User: The target is a DUF1652 domain-containing protein from Pseudomonas.

Target sequence: MAISPLELRHIVECGFLPMQCRCSIDERGFLSIDLVDPASGRNLVAGGISVAELSTSRAIANFIAELKTKVASSSDANIRNTA

Starting nanobody, numbered sequentially along the chain: QVQLVESGGGLVQAGDSLRLSCAASGRTDSTYTMAWFRQAPGKEREFVAAIRWSDGSTYYADSVRGRFTISKDNAKNTVNLRMNSLKSEDTAIYYCAASDIPGSYFIVSPSYFDYWGQGTQVTVSS

The predicted pose of the binder on its target:
């Protein structure tokens, strides 16, 4: 593996922009993410993400895209019905 | 449609153990994640623990890691939460929840859970 934990955090946090992203990696090699979509105010908290599975640029990009899709999908359905 | 019914709540003293159960009727192969959340008076609902039904993988909130254990029973379609070394801060209504969202990780925000029980009260006195 070529990416340090600090580099991985930076790539992930920058890749989510303009969503606000805070992430951390624990000593067991698992990433946790707290996302806030500033346009909707919706957040998503996820954990148990294996750093070992985020070892390539493609894997990281796919992960970011997947979570962005989940935030967008849930925001439309749930926020409109409750707001 | 999944129906969730919690049981096992009660009044205990700090340091005691307690076991909660969640019966999940109507569960199908599309149910990926079962979880426990809790809500103390005047606070927002917070994540406690989750289990992936397919492989039994677990994830815990930092506040309960090492003290609580989530487990499942495939034959009974139940999920259990064993709570050891209880503290007054653990006092809350505990909710069982289920999600159909797949993934190799855990989404632990309440708004991503489609099915909820009515809750069971856990009170920890000093």
């Amino acid at each position: 593996m070529a990416i340090s934990p600090l580099e991985l955090r930076h790539i992930v946090e920058c890749g989510f922009l303009p969503m606000q992203c805070r992430c951390s990696i624990d000593e067991r090699g698992f990433l946790s993410i707290d996302l806030v979509d500033p346009a909707s105010g919706r957040n998503l908290v996820a954990g148990g993400i294996s750093v070992a599975e985020l070892s390539t640029s493609r894997a990281i990009a796919n992960f970011i895209a997947e979570l962005k899709t989940k935030v967008a999908s849930s925001s439309d359905a749930n926020i409109r019905n409750t707001a | 449609q999944v129906q969730l019914v919690e049981s096992g709540g009660g009044l205990v003293q700090a340091g005691d153990s307690l076991r909660l159960s969640c019966a999940a009727s109507g569960r199908t192969d599309s149910t990926y994640t079962m979880a426990w959340f809790r809500q103390a008076p005047g606070k927002e609902r917070e994540f406690v623990a989750a289990i992936r039904w397919s492989d039994g993988s677990t994830y815990y909130a930092d506040s309960v890691r090492g003290r609580f254990t989530i487990s499942k029973d495939n034959a009974k379609n139940t999920v259990n939460l064993r709570m050891n070394s209880l503290k007054s801060e653990d006092t809350a209504i505990y909710y069982c929840a289920a999600s159909d969202i797949p993934g190799s990780y855990f989404i632990v925000s309440p708004s991503y859970f489609d099915y909820w029980g009515q809750g069971t009260q856990v009170t920890v006195s000093s």

Model: All structures and binding effects here are computed predictions, not experimental measurements.

User: In the binder's CDR3, S104 grazes the target's G48 and E53, and I107 rests against its L44 and K70. Are S104N and I107V together likely to strengthen binding?

Model: No, they probably weaken it, so the starting design remains the baseline. N104 stays peripheral, while V107 keeps L44 but loses K70. The shorter side chain may be responsible, though the substitutions aren't separated.

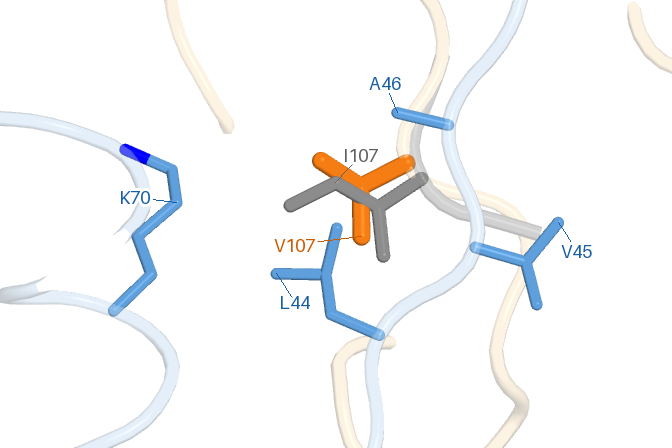
I107V near target L44 and K70, with the old side chain gray, the new one orange and target residues blue. Here and below, any dashes link polar atoms that lie close in one sampled model; only those that persist from model to model count as bonds in the text.

User: Binder Y59, in CDR2, hydrogen-bonds to the target's S32 and lies over G47 and G48. Any binding penalty from Y59W?

Model: None; a gain is predicted, and Y59W enters the baseline. W59 gives up the S32 bond but covers the target's F30 as well as both glycines, and binder framework residue R65 now leans on target R28. Glycines leave a flat surface that probably suits the broader ring.

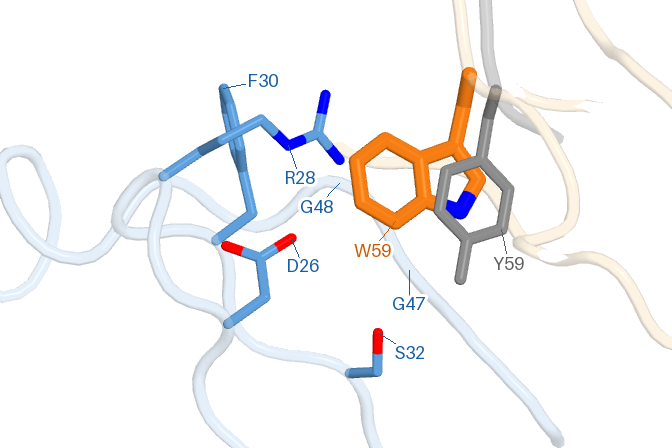
Y59W beside target F30, S32, G47 and G48.

User: Binder F106, in CDR3, forms a backbone-to-backbone hydrogen bond with target G47. Does F106I reduce the binder's hold?

Model: Yes, the predicted hold is greatly reduced, and the baseline stands. The G47 bond survives, binder S109 gains a backbone bond to target V45, and binder R65 loses its packing against target R28. These small shifts don't explain so large a drop; perhaps the aromatic ring supports the loop's shape.

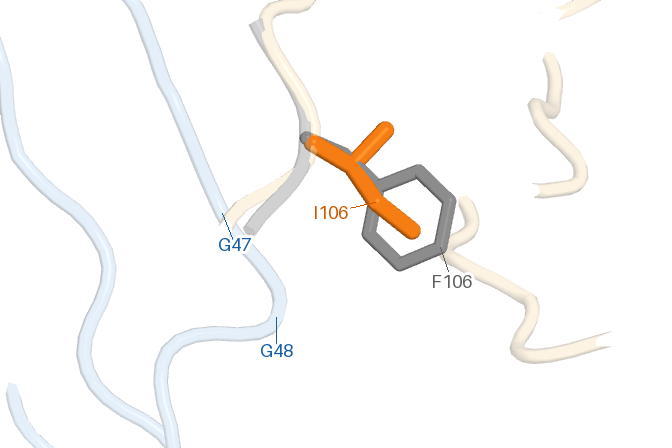
F106I next to target G47 and G48.

User: Binder P102's backbone bonds to target K70, and F106's to G47. Binder Y105 nestles among the target's I49, F63, E66 and L67, hydrogen-bonding to E66. Is a design with P102V, Y105R and F106Y tighter or looser than the baseline?

Model: Much looser, by prediction, so it is dropped. No reliable bound arrangement emerges. A charged arginine in Y105's largely hydrophobic site is a plausible cause, but any of the substitutions could contribute.

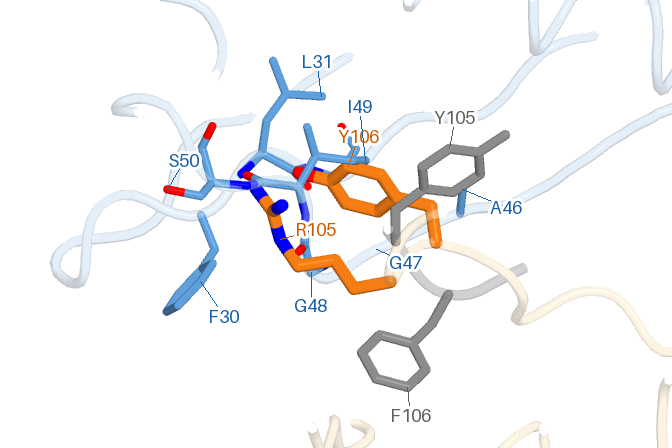
Y105R and F106Y laid onto the earlier design's pose, near target A46, G47 and I49.

User: Binder S109, in CDR3, hydrogen-bonds to the backbone of target V45. Does S109T do anything to binding?

Model: Not really; it is predicted to be about neutral and isn't adopted. Threonine keeps the hydroxyl and the same bond, and its extra methyl seems to add little.

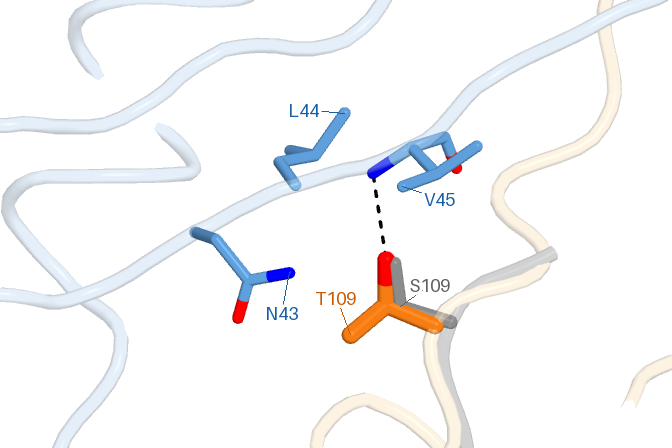
S109T beside target N43, L44 and V45.

User: In CDR3, binder I101 touches target K70, V108 pairs backbones with V45 and rests on it, and S109 bonds to V45's backbone. Are I101Q, V108L and S109T likely to strengthen binding?

Model: Yes, likely, and all three join the baseline. Q101 hydrogen-bonds to K70, L108 extends to A46, and the V45 bonds persist, although binder Y105 loses target F63. Since S109T alone looks neutral, the gain probably comes from glutamine's polar contact, leucine's longer reach, or both.

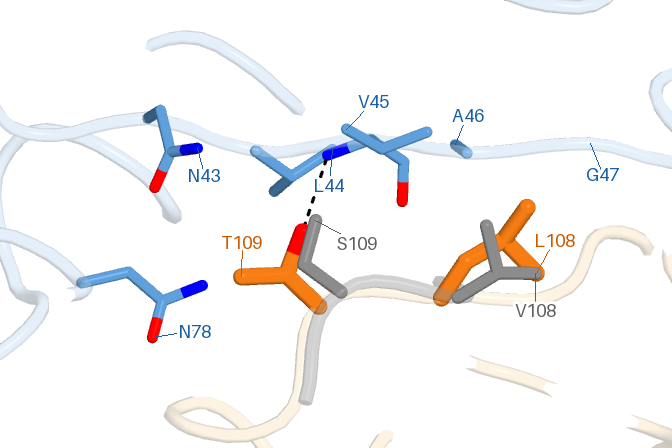
V108L and S109T along target L44, V45 and A46.

User: Binder S111, in CDR3, only brushes target N78. Any binding penalty from S111G?

Model: None is predicted, and no bonus either, so the baseline keeps serine. G111 skims the target's A77 and N78, suggesting that the serine side chain contributes little.

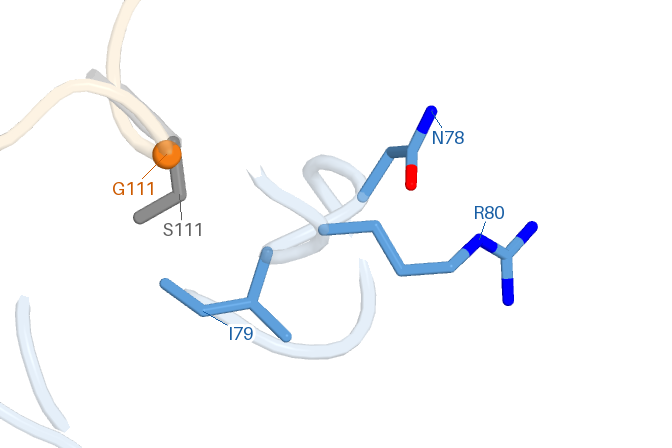
S111G near target N78, I79 and R80.

User: Binder T109 hydrogen-bonds to the backbone of target V45. Does T109F loosen the hold?

Model: Yes, the modelled hold is far weaker, and T109 stays. The ring meets the target's L44, V45, K70 and S74, but the hydroxyl bond disappears and the binder shifts. Other contacts rearrange: binder Y105 trades target L67 for F63, and binder Y112 loses its bond to target N43. The ring is probably too bulky for the original fit.

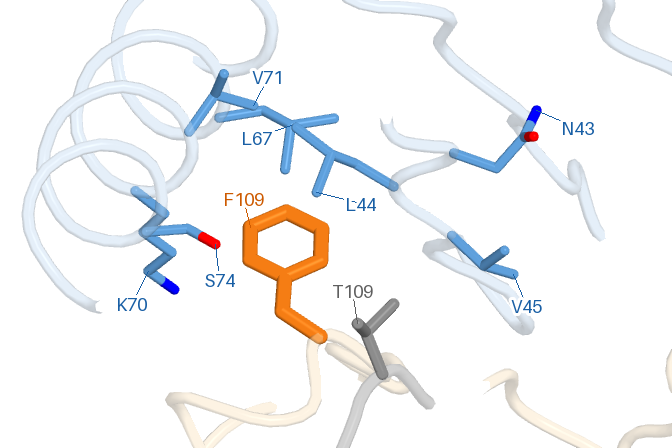
T109F among target L44, V45, K70 and S74.

User: In CDR3, Y105 contacts the target's I49, E66, L67 and K70, and L108 covers V45 and A46. Binder Y112 bonds to target N43's backbone and touches L44, K70 and S74. Is a design with Y105H, L108Q and Y112W tighter or looser?

Model: Far looser in the prediction, and it is set aside. The binder finds no dependable placement. More polar residues at 105 and 108 may suit their hydrophobic partners poorly, or W112 may crowd its site.

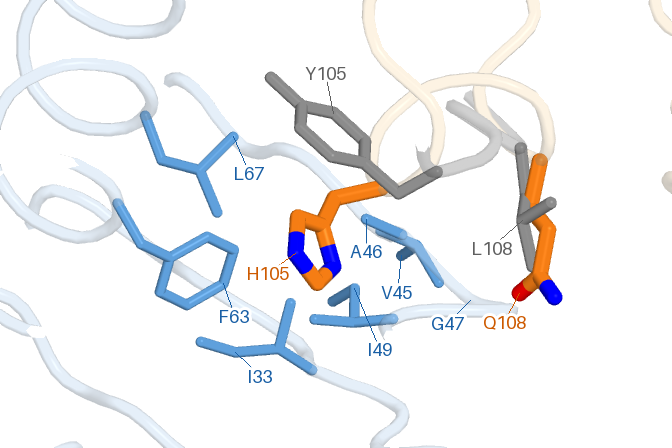
Y105H and L108Q laid onto the earlier design's pose, near target V45, A46, I49 and L67.

User: Does T109I, at the binder residue bonded to target V45's backbone, do anything to binding?

Model: Yes, it is expected to weaken it, so T109 remains. I109 touches the target's N43, L44, V45 and N78 but cannot make the side-chain hydrogen bond, and binder W59 loses a contact with target R28. Serine, threonine, isoleucine and phenylalanine together suggest that a small hydroxyl matters more here than extra hydrophobic surface.

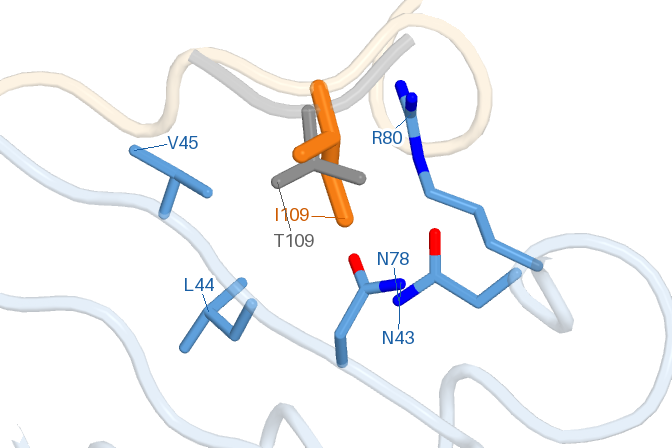
T109I beside target N43, L44, V45 and N78.

User: In CDR3, P102 now just grazes the target's E66 and K70, F106 pairs backbones with G47, and P110 has no consistent partner. Are P102F, F106S and P110Y likely to strengthen binding?

Model: No, they probably weaken it greatly, and none is kept. The bound position becomes uncertain. Losing two rigid prolines and the ring at 106 may unsettle the loop, though their separate effects are unknown.

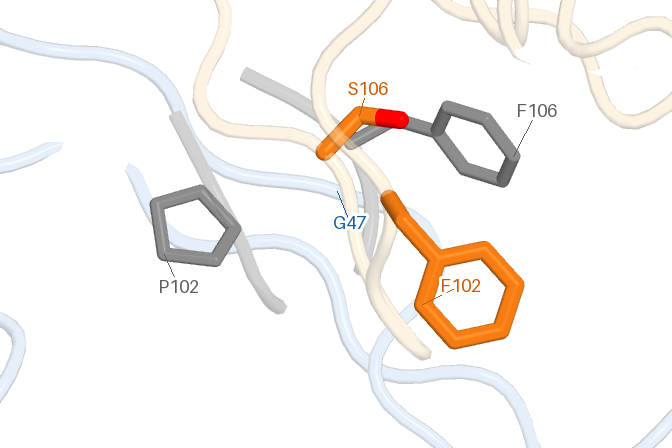
F106S and P102F with target G47.

User: Binder S111 brushes target N78, while Y112 bonds to N43's backbone and lies against L44, K70 and S74. Any binding penalty from S111G with Y112F?

Model: None; the prediction improves, and both enter the baseline. G111's backbone bonds to N78, and F112 loses the N43 bond but adds N78 to its packing. S111G alone looks neutral, which points to Y112F or the combination. Glycine's flexibility may help the ring settle.

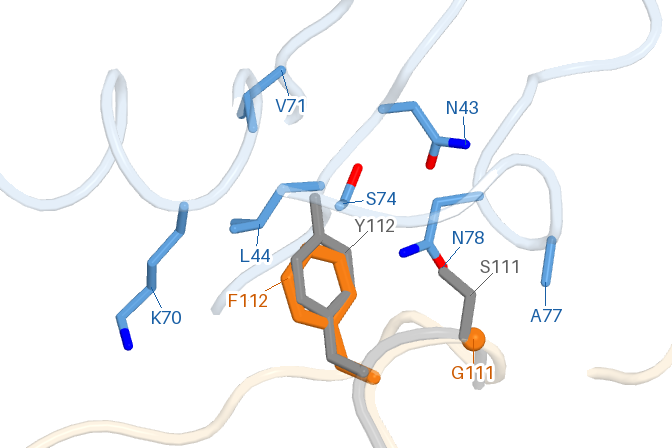
Y112F and S111G near target L44, K70, S74 and N78.

User: Binder W59 covers the target's F30, G47 and G48, F106 bonds to G47, and L108 lies along V45 and A46. Do W59N, F106W and L108A reduce the hold?

Model: Yes, the computed hold falls sharply, leaving the baseline unchanged. No trustworthy complex is modelled. N59 and A108 offer much less hydrophobic surface, a likely cost, but W106 could also interfere.

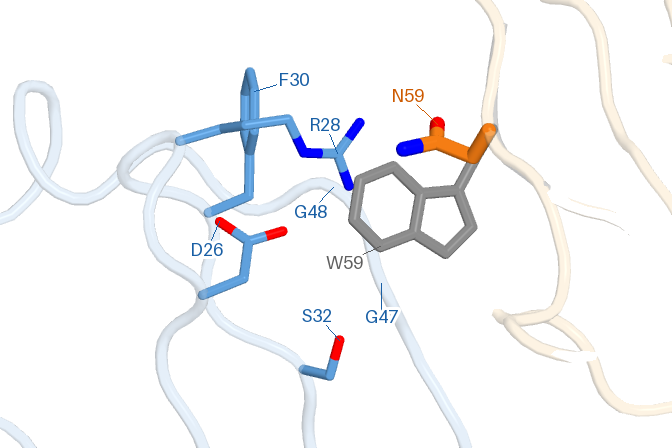
W59N laid onto the earlier design's pose, near target F30, G47 and G48.

User: Binder Y105 sits among the target's A46, I49, E66 and L67, bonding to E66, and I107 touches K70. Is a design with Y105H and I107L tighter or looser?

Model: It is predicted to be much looser and isn't carried forward. Its placement is unresolved. Histidine may be too short and polar to replace tyrosine, while leucine's different branching could disturb the strand.

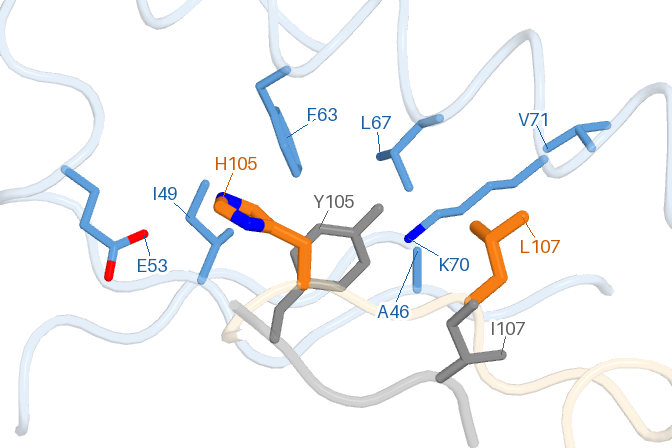
Y105H and I107L near target A46, I49, L67 and K70.

User: With those same contacts at binder Y105 and I107, and L108 against target V45 and A46, do Y105M, I107L and L108I do anything to binding?

Model: Yes, a large loss is predicted, so the baseline holds. Again there is no convincing bound arrangement. Methionine is hydrophobic but lacks tyrosine's ring and hydroxyl, which may matter. I107L recurs here, however, so position 105 cannot take all the blame.

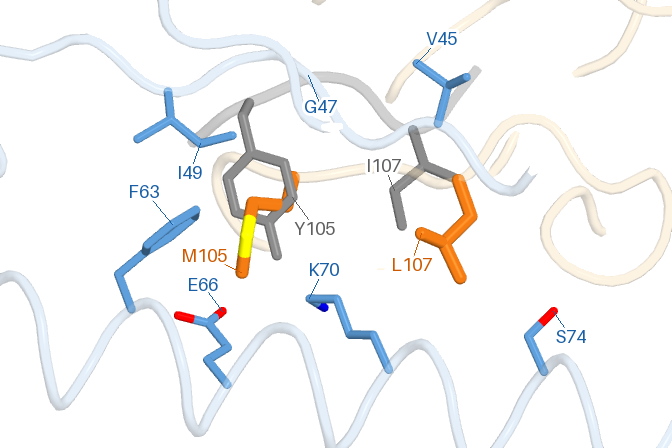
Y105M and I107L near target V45, I49, E66 and K70.

User: Binder T31, in CDR1, has no lasting target contact, and S104 grazes target G48. Are T31I and S104N likely to strengthen binding?

Model: No, they probably weaken it, and neither is kept. I31 still has no steady partner, and N104 skims the target's G48, I49 and E53. Binder Y105 gains target K70, but binder G111 loses its bond to target N78. Both designs containing S104N decline, which casts suspicion on it without isolating it.

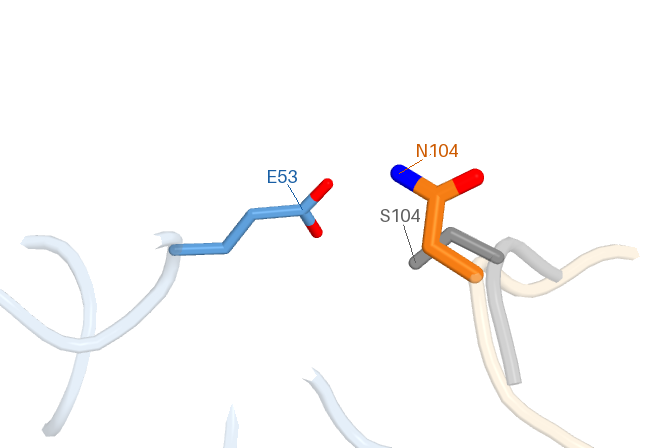
S104N near target E53.

User: Binder W59 lies over the target's F30, G47 and G48, and L108 over V45 and A46. Any binding penalty from W59Y with L108E?

Model: Yes, a large predicted penalty, so both are discarded. The binder has no well-defined position. Tyrosine reverses an earlier gain but supports a bound model in the starting design, so a charge against V45 and A46 is a plausible further cost.

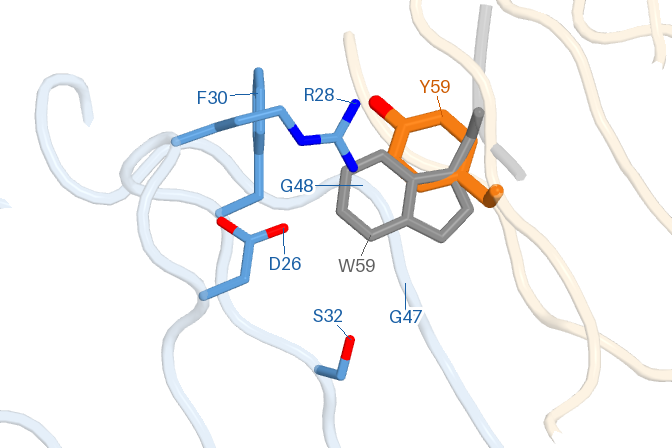
W59Y near target F30, S32, G47 and G48.

User: Binder F112 rests against the target's L44, K70, S74 and N78. Does F112H reduce the hold?

Model: Yes, the predicted hold is reduced, and F112 stays. H112 still touches L44 and S74 and hydrogen-bonds to N78 and K70's backbone. Those bonds apparently don't repay the loss of a larger, nonpolar ring.

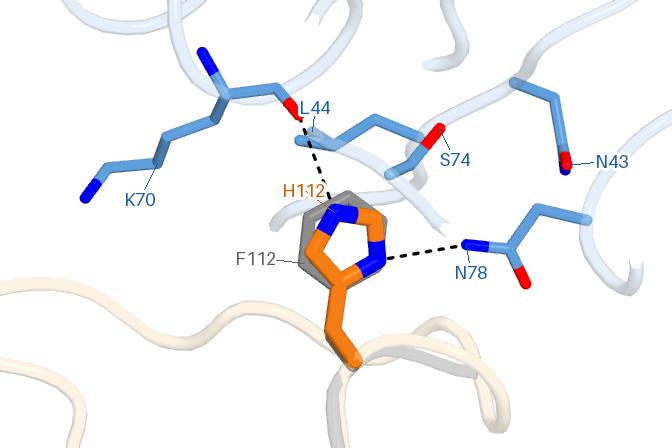
F112H among target L44, K70, S74 and N78.

User: Binder W59 covers the target's F30, G47 and G48, Q101 now has no steady contact, and G111's backbone bonds to N78. Is a design with W59Y, Q101I and G111D tighter or looser?

Model: Far looser, as modelled, so the baseline stands. Y59 loses F30, I101 touches K70, and D111 only brushes target R42. Binder Y105 regains target F63, but both G111's bond and F112's contact with target N78 vanish. Losing F30 and N78 together may explain the drop.

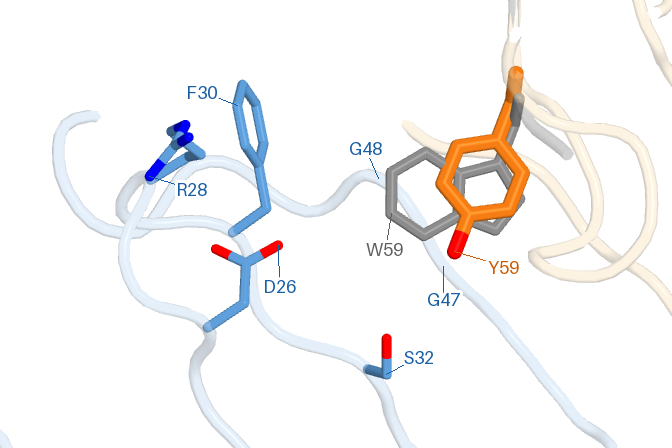
W59Y beside target F30, G47 and G48.

User: Which design is best overall, and what does this target want from a binder?

Model: The best carries Y59W, I101Q, V108L, S109T, S111G and Y112F. It is predicted to bind far better than the start, with a confidently modelled interface.

Final sequence: QVQLVESGGGLVQAGDSLRLSCAASGRTDSTYTMAWFRQAPGKEREFVAAIRWSDGSTWYADSVRGRFTISKDNAKNTVNLRMNSLKSEDTAIYYCAASDQPGSYFILTPGFFDYWGQGTQVTVSS

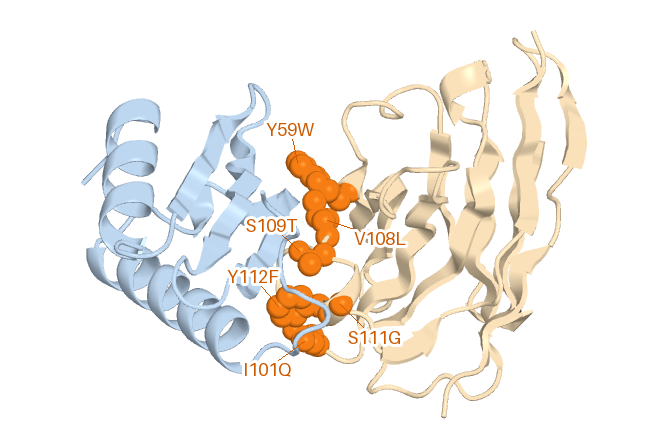
The whole final complex, with the target pale blue, the binder pale orange and side chains that differ from the start as orange spheres.

The predictions favor a CDR3 that pairs with the target's V45–G47 strand through the backbones of binder residues 106 and 108, with a small hydroxyl residue, serine or threonine, at 109. Single substitutions support tryptophan at 59 over the target's F30 and glycines, phenylalanine over isoleucine at 106, and phenylalanine over histidine at 112, beside target L44 and K70.

Evidence from combined substitutions is less certain. It favors binder Y105 against the target's I49, E66 and L67, I107 against K70, L108 over V45 and A46, and G111 beside N78. Q101 belongs to an improved design, but its bond to target K70 doesn't persist.

The predictions argue against bulky hydrophobic residues at binder position 109 and, more tentatively, against polar or charged residues at 108, asparagine at 104, and replacing Y105 or the CDR3 prolines.